A methionine on one strand of the target, a DUF2808 domain-containing protein from an unclassified Cyanobium, lies beneath two helices of a 67-residue minibinder. Around it are further strands, a loop bearing a tryptophan and another bearing an arginine. All structures and binding outcomes here come from computation, not measurement.

Target: MLRFHGLIGASLLGLCCSPLAFTAPAPAIELRGQTFFATPPWKLRLITYSPYKDDVGPEYFFSIDVPQTAEVPLAALEIMQTGGFDRNLFYDSARTHAFLGVPRHGGSRVPVEVTIHEATQVVRIVFPEPVQPGATVTVVLMPYRNPSQADTYMFAVTAFPFGPNPVSNPVGMASLRIYEPSWR

Starting binder: DDDDDDEYEREQFLLALREFFRLRREYRAAGGKSKQLKEAIAMLREFIREMLKRNPSLIEVLIAFLA

Predicted complex (target, then binder):
């Protein structure tokens, strides 16, 4: 308010500043029709206990924390290899599984439905029973065999909230180092 | 301690930047035809964009990376 009791202006001003979010809201359809994480999953861990090239039946454990403050459950993940010499890991999608907790400390099984997009090799994991805020979930991808070339294999993960028109969020990147076996 | 979380986010951002530009070079070297590389690049661009949106201070990391 002009000169006058800038007080009023100050106290409610929200008036001049708050209106940024309030007076210029996103289009109503986007607000009403989209689902967001309030706090997205942001911590990604990746490990395998079978780290040698050509290892048969390895397990890749992707562990993700769904923050208590996410305010919506986790409905799906997309996992994509972004780096490493061998880009054609062939996953046994029938053996892909998930559990609450971390490797060697895991709890209940979590049902998954798995699809691999042929052209991009993106692995989509859907949780028919969405993972609740505050939980850690581990997804296990199982290639039939480790890569044939020792290298660092980089992966990126994206999370999808449970609800209509989900707006995805990046989770992070992680790598596996695949080694040559020791000689002898 | 939130300092560990800030360091993790900064490391993730640097990793996304390094991989984004590496993948772009690889995509060009492959003749610009790989759907897999194109999708990986798009995903990392989105990672970088979203991280900057949520933490604008990462712009100084980006500037340093490009220097």
């Amino acid at each position: 308010m002009l000169r006058f009791h800038g007080l009023i202006g100050a106290s409610l001003l929200g008036l001049c500043c708050s209106p940024l979010a309030f007076t210029a809201p996103a289009p109503a359809i986007e607000l009403r029709g989209q689902t967001f994480f309030a706090t997205p999953p942001w911590k990604l861990r990746l490990i395998t206990y079978s780290p040698y090239k050509d290892d048969v039946g390895p397990e890749y454990f992707f562990s993700i924390d769904v923050p208590q403050t996410a305010e919506v459950p986790l409905a799906a993940l997309e996992i994509m290899q972004t780096g490493g010499f061998d880009r054609n890991l062939f996953y046994d999608s029938a053996r892909t599984h998930a559990f609450l907790g971390v490797p060697r400390h895991g709890g209940s099984r979590v049902p998954v439905e798995v699809t691999i997009h042929e052209a991009t090799q993106v692995v989509r994991i859907v949780f028919p029973e969405p993972v609740q805020p505050g939980a850690t979930v581990t997804v296990v991808l199982m290639p039939y065999r480790n890569p044939s070339q020792a290298d660092t294999y980089m992966f990126a993960v994206t999370a999808f909230p449970f609800g209509p028109n989900p707006v995805s969020n990046p989770v992070g990147m992680a790598s596996l180092r695949i080694y040559e076996p020791s000689w002898r | 301690d939130d300092d560990d979380d800030d360091e993790y986010e900064r490391e993730q951002f640097l990793l996304a930047l390094r991989e984004f530009f590496r993948l772009r070079r690889e995509y060009r070297a492959a003749g610009g035809k790989s759907k897999q590389l194109k999708e990986a690049i798009a995903m990392l661009r989105e990672f970088i964009r979203e991280m900057l949106k949520r933490n604008p201070s990462l712009i100084e990391v980006l500037i340093a990376f490009l220097a």

The methionine is the target's Met173, the tryptophan Trp42 and the arginine Arg87. Each round changes the binder and compares it with the baseline, the best design so far.

## Round 1: Q36R

The binder's Gln36, on helix 2, rests against the target's Met80, Arg87 and Gln121. The predicted effect of Q36R is neutral for binding, and the baseline stays. Arginine hydrogen-bonds to the target's Arg87 backbone and touches Thr120 and Gln121, but leaves Met80, so gains and losses may cancel.

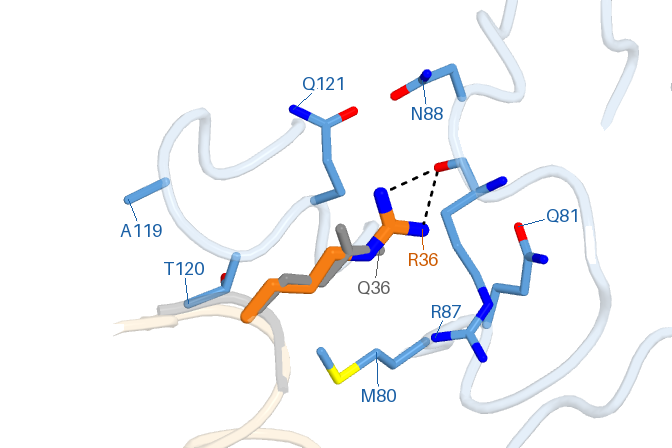
Q36R near the target's Met80, Arg87 and Gln121, with the old side chain gray, the new one orange and target residues blue. Only one of the repeated predictions is pictured each time, with dashes for its possible hydrogen bonds; only those that persist from model to model count as bonds in the text.

## Round 2: Q36E

Q36E puts an acid in place of the same glutamine. This variant seems, in the prediction, to bind less strongly than the baseline and is dropped. Glutamate touches the target's Thr120 and Gln121 but loses Met80 and Arg87. Without a salt bridge, its charge probably goes uncompensated.

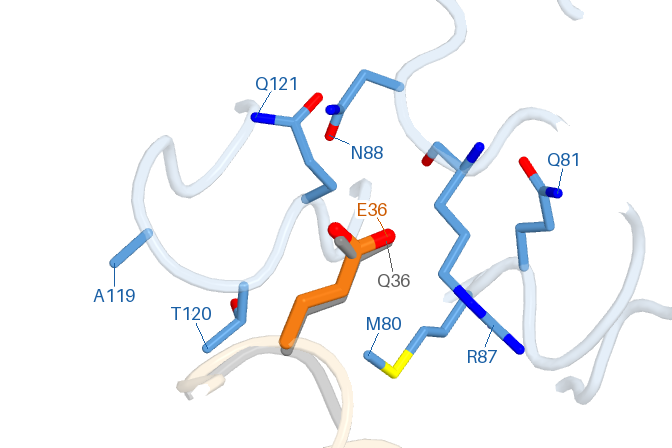
Q36E with the target's Met80, Arg87, Thr120 and Gln121.

## Round 3: E39D

The binder's Glu39, on helix 2, lies across the target's Met80 and Thr120. With E39D, the binder is predicted to end up binding far worse. Aspartate only grazes those residues, and the binder's Gln36 loses the target's Gln121. The charge is unchanged, so the missing methylene, and the reach it gives, is the likely cause.

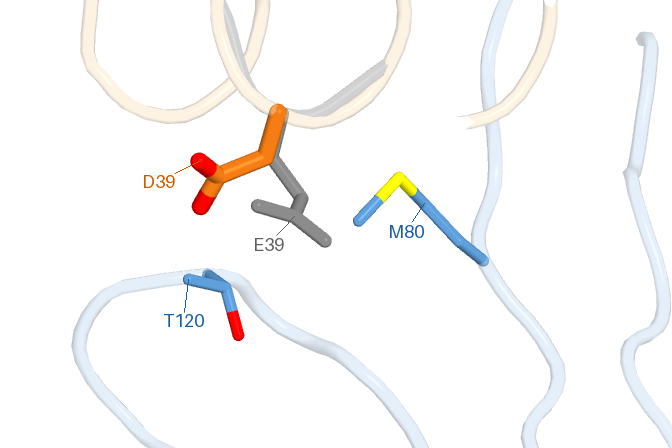
E39D beside the target's Met80 and Thr120, with the old binder laid onto the new pose.

## Round 4: L23M and E50M

These changes replace Leu23 on helix 1, which touches the target's Thr82, and Glu50 on helix 2, which touches its Pro170. The computed effect is strongly unfavorable. Both methionines keep those partners, and the binder's Met23 and Leu37 pick up the target's Arg87. The contacts do not explain the loss, and neither change can be singled out.

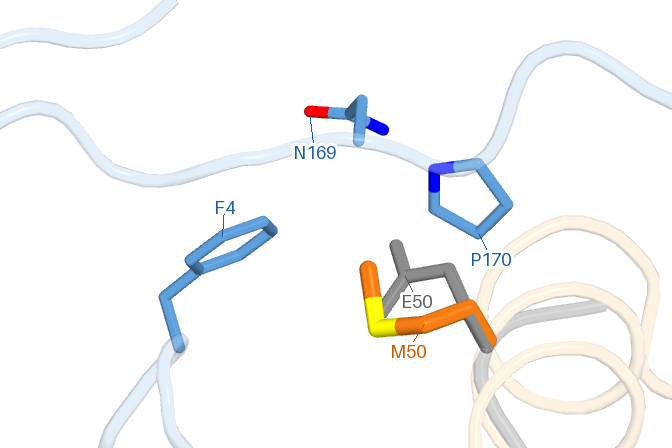
E50M near the target's Asn169 and Pro170, with the old binder laid onto the new pose.

## Round 5: Q12P

The binder's Gln12, on helix 1, lies against the target's Met173 and hydrogen-bonds to its backbone. The Q12P variant is modelled as binding much less strongly. Proline makes no lasting contact, the binder's Asp5 and Tyr8 leave the target's Trp42, and Tyr8 stops resting on Lys43. Proline cannot donate a hydrogen bond and probably distorts the helix, which would explain the spreading damage.

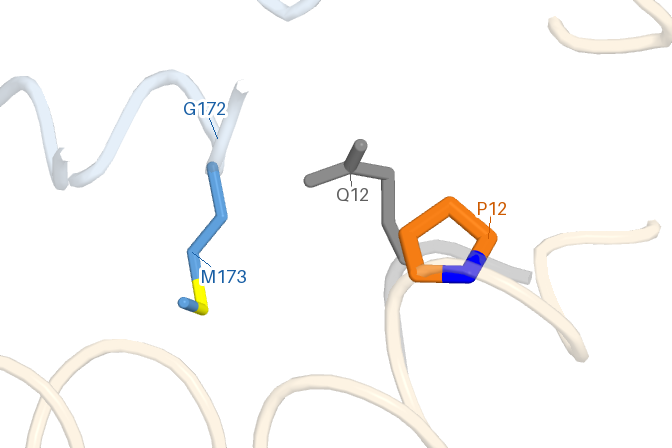
Q12P beside the target's Gly172 and Met173.

## Round 6: L23Q and L37N

Two binder leucines turn polar: Leu23, against the target's Thr82, and Leu37 on helix 2, which just brushes its Arg87. The binder is expected to bind far worse. Gln23 hydrogen-bonds to the target's Thr82 backbone, while Asn37 remains marginal. Lost hydrophobic packing, perhaps within the binder too, may outweigh that bond, though the two changes cannot be separated.

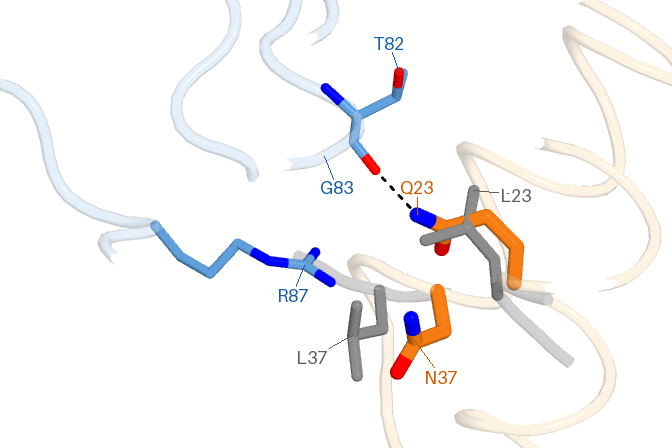
L23Q and L37N with the target's Thr82, Gly83 and Arg87.

## Round 7: L15F and A40M

Leu15 on helix 1 covers the target's Met154 and Met173, and Ala40 on helix 2 sits against its Met80 and Thr82. Enlarging both is, by prediction, very unfavorable for binding. Phe15 loses the target's Met154 and hardly reaches Met173, while Met40 keeps alanine's partners. The binder's Tyr8 gains hydrogen bonds, but its Gln36 and Glu39 lose the target's Gln121 and Met80, respectively. Bulk at either position may keep the helices from seating.

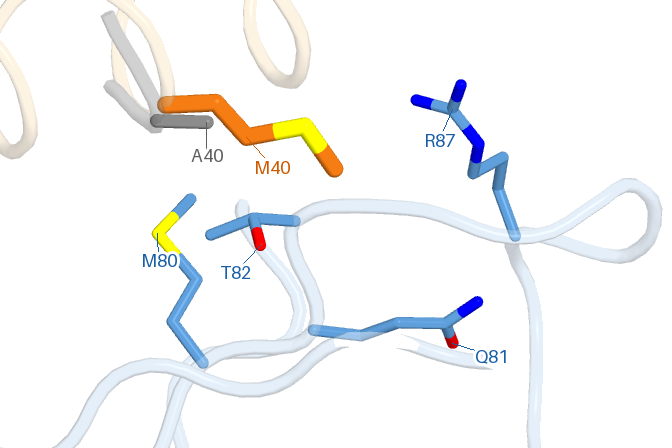
A40M with the target's Met80 and Thr82.

## Round 8: A40L and L44Y

Ala40, over the target's Met80 and Thr82, changes along with Leu44, a turn further along helix 2 and against its Met173. The variant appears in the model to bind much less strongly. Leu40 keeps the old contacts and Tyr44 adds a hydrogen bond to the target's Thr82, but the pose shifts. The binder's Glu39 comes away from the target's Met80 and Thr120, and Gln36 from Gln121. Crowding seems likely, from either change or both.

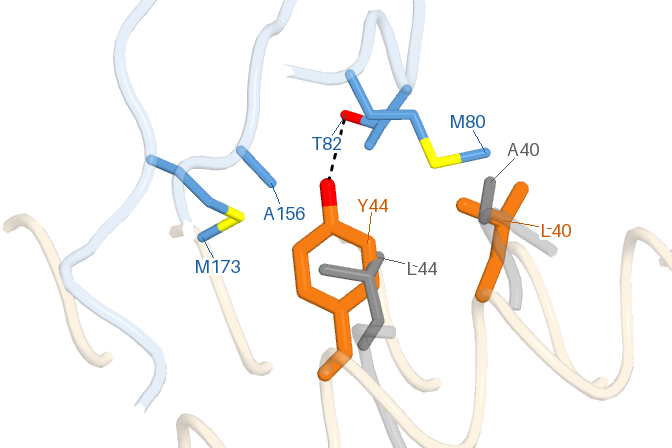
L44Y and A40L among the target's Met80, Thr82, Ala156 and Met173.

## Round 9: K35E

The binder's Lys35, on helix 2, touches the target's Ala119. With K35E, predicted binding improves, and this becomes the baseline. Glutamate only skims the target's Ala119 and Thr120, while the distant binder Tyr8 gains hydrogen bonds to the backbone of the target's Lys43 and Val171. The local contacts do not account for the gain. An acid may suit the target's nearby positive charge, or the first turn of a helix.

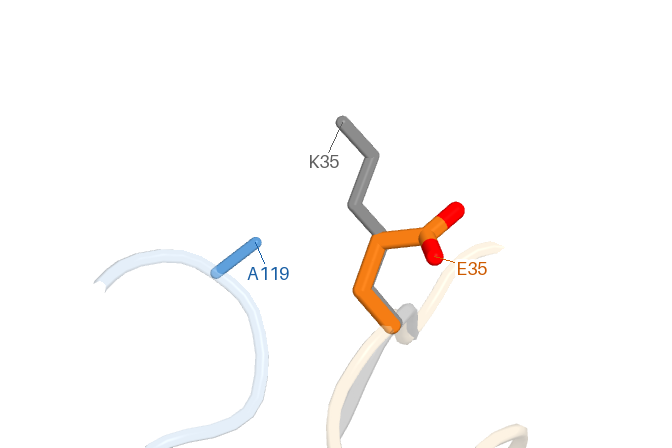
K35E beside the target's Ala119, with the old binder laid onto the new pose.

## Round 10: Y8Q

The binder's Tyr8, on helix 1, lies against the target's Trp42 and Lys43 and hydrogen-bonds to the backbone of its Lys43, Leu44 and Val171. The computed effect of Y8Q is unfavorable, so tyrosine stays. Glutamine scarcely meets the target's Trp42, and the binder's Gln12 loses the target's Gly172. A polar tip apparently cannot replace a ring that both packs and positions a hydroxyl.

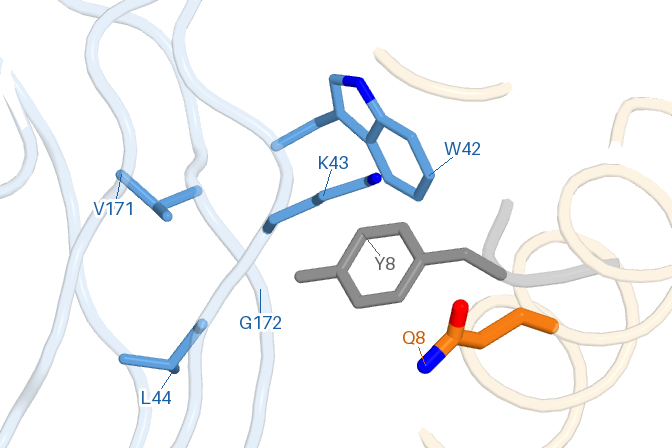
Y8Q with the target's Trp42, Lys43, Leu44 and Val171.

## Round 11: L44F

The binder's Leu44, against the target's Met173, now changes alone. L44F is predicted to bind less strongly than the baseline. The ring touches the target's Thr82 and Met173, and the binder's Asp5 gains a salt bridge to the target's Lys43, but the binder's Tyr8 and Gln12 lose some contacts. Together with round 8, this suggests that an aromatic ring fits poorly here.

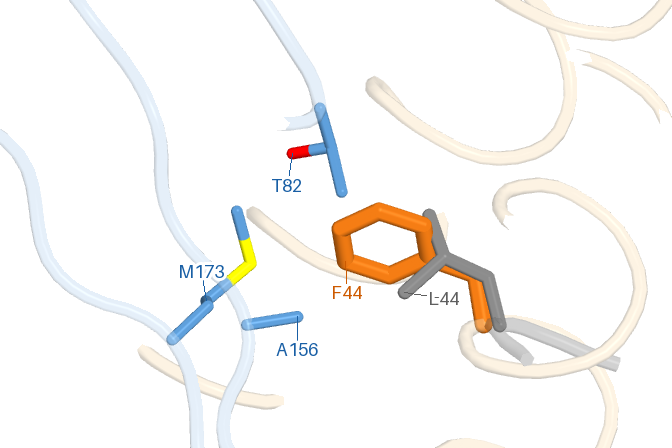
L44F among the target's Thr82, Ala156 and Met173.

## Round 12: Y8M

Y8M replaces the tyrosine that meets the target's Trp42 and neighboring backbone. The binder ends up with far worse computed binding. Methionine still touches the target's Trp42 but makes no hydrogen bonds, and the binder's Gln12 and Arg54 lose the target's Gly172 and Pro40, respectively. Hydrophobic contact alone seems insufficient here.

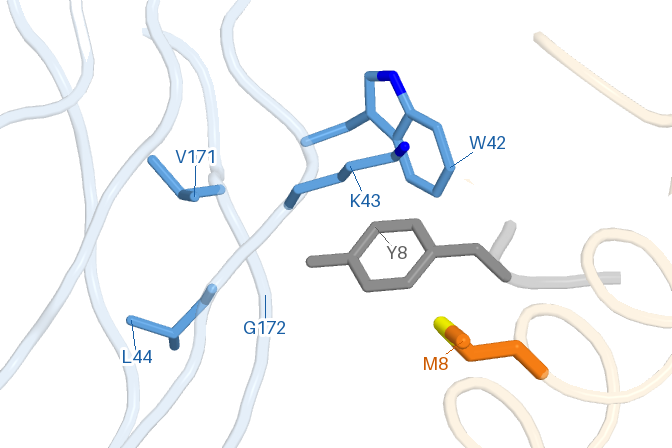
Y8M with the target's Trp42, Lys43, Leu44 and Val171.

## Round 13: E19M and S57E

Glu19 on helix 1 lies over the target's Met154 and Met173, whereas Ser57 on helix 3 has no regular target partner. The pair of changes is modelled as unfavorable. Met19 trades the target's Met154 for Thr82, and Glu57 stays clear of the interface. The binder's Arg22 and Ala40 both lose the target's Thr82. That rearrangement may be the cost, although S57E could contribute.

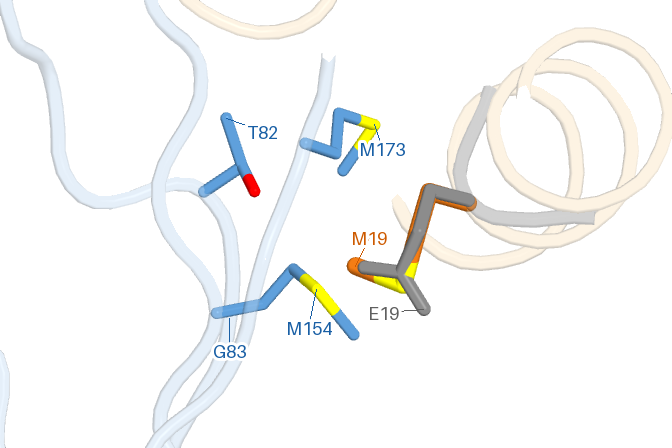
E19M with the target's Thr82, Met154 and Met173.

## Round 14: L15M and F47L

Leu15 covers the target's Met154 and Met173, and Phe47 on helix 2 spans its Ala156, Val157, Pro170, Gly172 and Met173. The double variant is predicted to bind more strongly and becomes the baseline, retaining K35E. Met15 keeps both methionine partners, while Leu47 holds just the target's Pro170 and Gly172. The binder's Asp5 forms a salt bridge with the target's Lys43, and its Gln36 hydrogen-bonds to the target's Asn88. Tyr8 gives up the bonds gained in round 9, so those seem dispensable. A flexible chain and a smaller one may let the helices settle better, but neither change earns the credit alone.

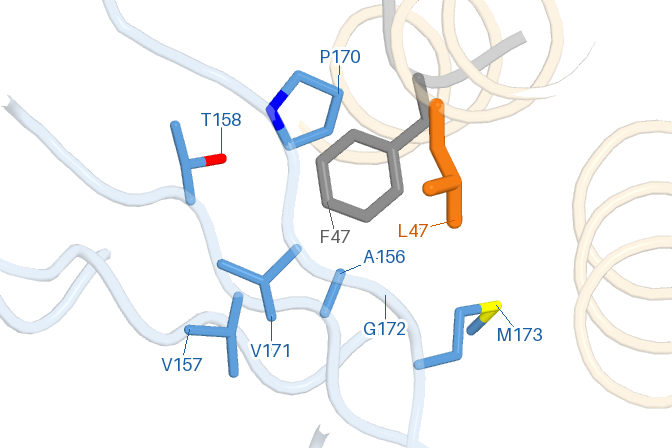
F47L with the target's Ala156, Pro170, Gly172 and Met173.

## Round 15: Q36R on the current baseline

The binder's Gln36 now hydrogen-bonds to the target's Asn88 and touches Thr120 and Gln121. With Q36R, expected binding is about as good as before, and glutamine stays. Arginine keeps the packing and bonds to the target's Arg87 backbone in place of Asn88, apparently an even exchange.

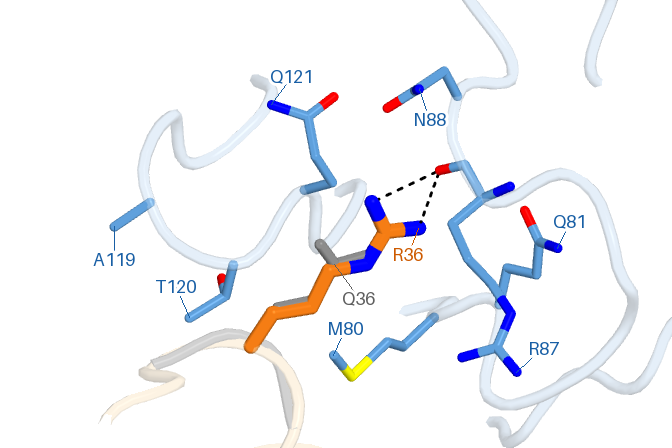
Q36R with the target's Arg87, Asn88, Thr120 and Gln121.

## Round 16: Q36R and E50A

The same change at Gln36 comes with replacement of the binder's Glu50, which hydrogen-bonds to the target's Asn169 and touches Pro170. The predicted effect is neutral, and neither is kept. Arg36 bonds to both the target's Arg87 backbone and Asn88, while Ala50 keeps only Pro170. Since Q36R alone is neutral, the bond to Asn169 probably adds little.

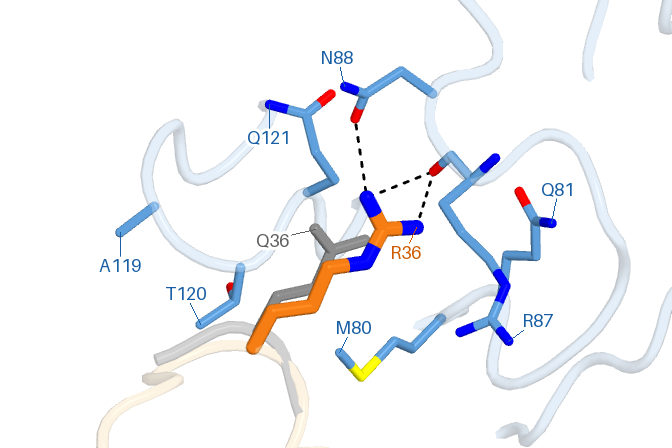
Q36R near the target's Arg87, Asn88 and Gln121.

## Round 17: L44I

L44I moves the branch point of the binder leucine that meets the target's Met173. The variant is computed to bind about as strongly as the baseline, which stands. Isoleucine touches the target's Thr82 and Met173, as phenylalanine does, so size and shape seem to matter more than which residues are reached.

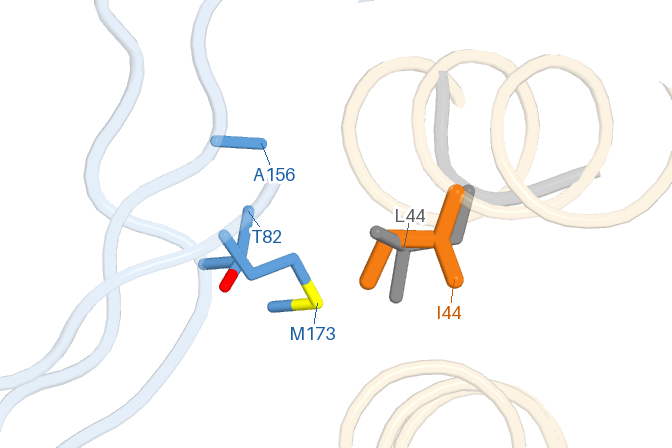
L44I among the target's Thr82, Ala156 and Met173.

## The final design

The best design comes from round 14 and carries L15M, K35E and F47L. It is predicted to bind better than the start, with a confidently modelled interface.

Final binder: DDDDDDEYEREQFLMALREFFRLRREYRAAGGKSEQLKEAIAMLRELIREMLKRNPSLIEVLIAFLA

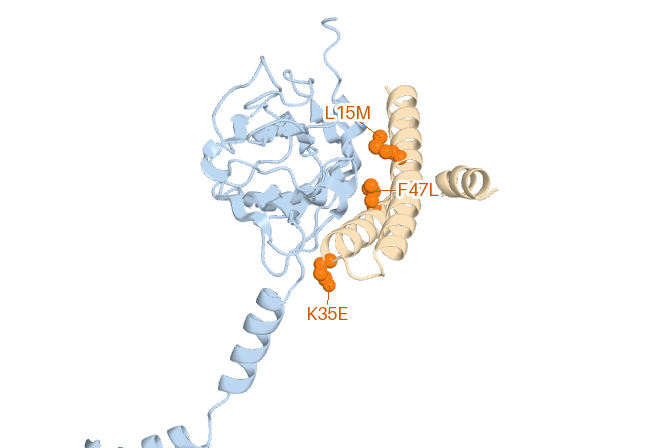
The final complex, target pale blue and binder pale orange, with side chains that differ from the start as orange spheres.

## What the target wants

The predictions favor moderately sized aliphatic side chains over the target's Met80, Met154, Met173 and Pro170. That means methionine at binder position 15 together with leucine at 47, and leucine or isoleucine at 44. Alanine at 40 and leucine at 23 are the safer choices, though their replacements come only in pairs.

On helix 1, the predictions favor Tyr8 and Gln12, which combine packing with hydrogen bonds to the target's backbone at Leu44 and Met173. On helix 2, they favor glutamate's full length at 39, glutamate over lysine at 35, and glutamine or arginine at 36, while 50 appears to tolerate alanine.

They weigh against proline at 12, an acid at 36, aspartate at 39, loss of the tyrosine at 8, and added bulk around 40 and 44. Extra contacts alone do not reliably improve predicted binding, and the fit of both helices together appears to count for more.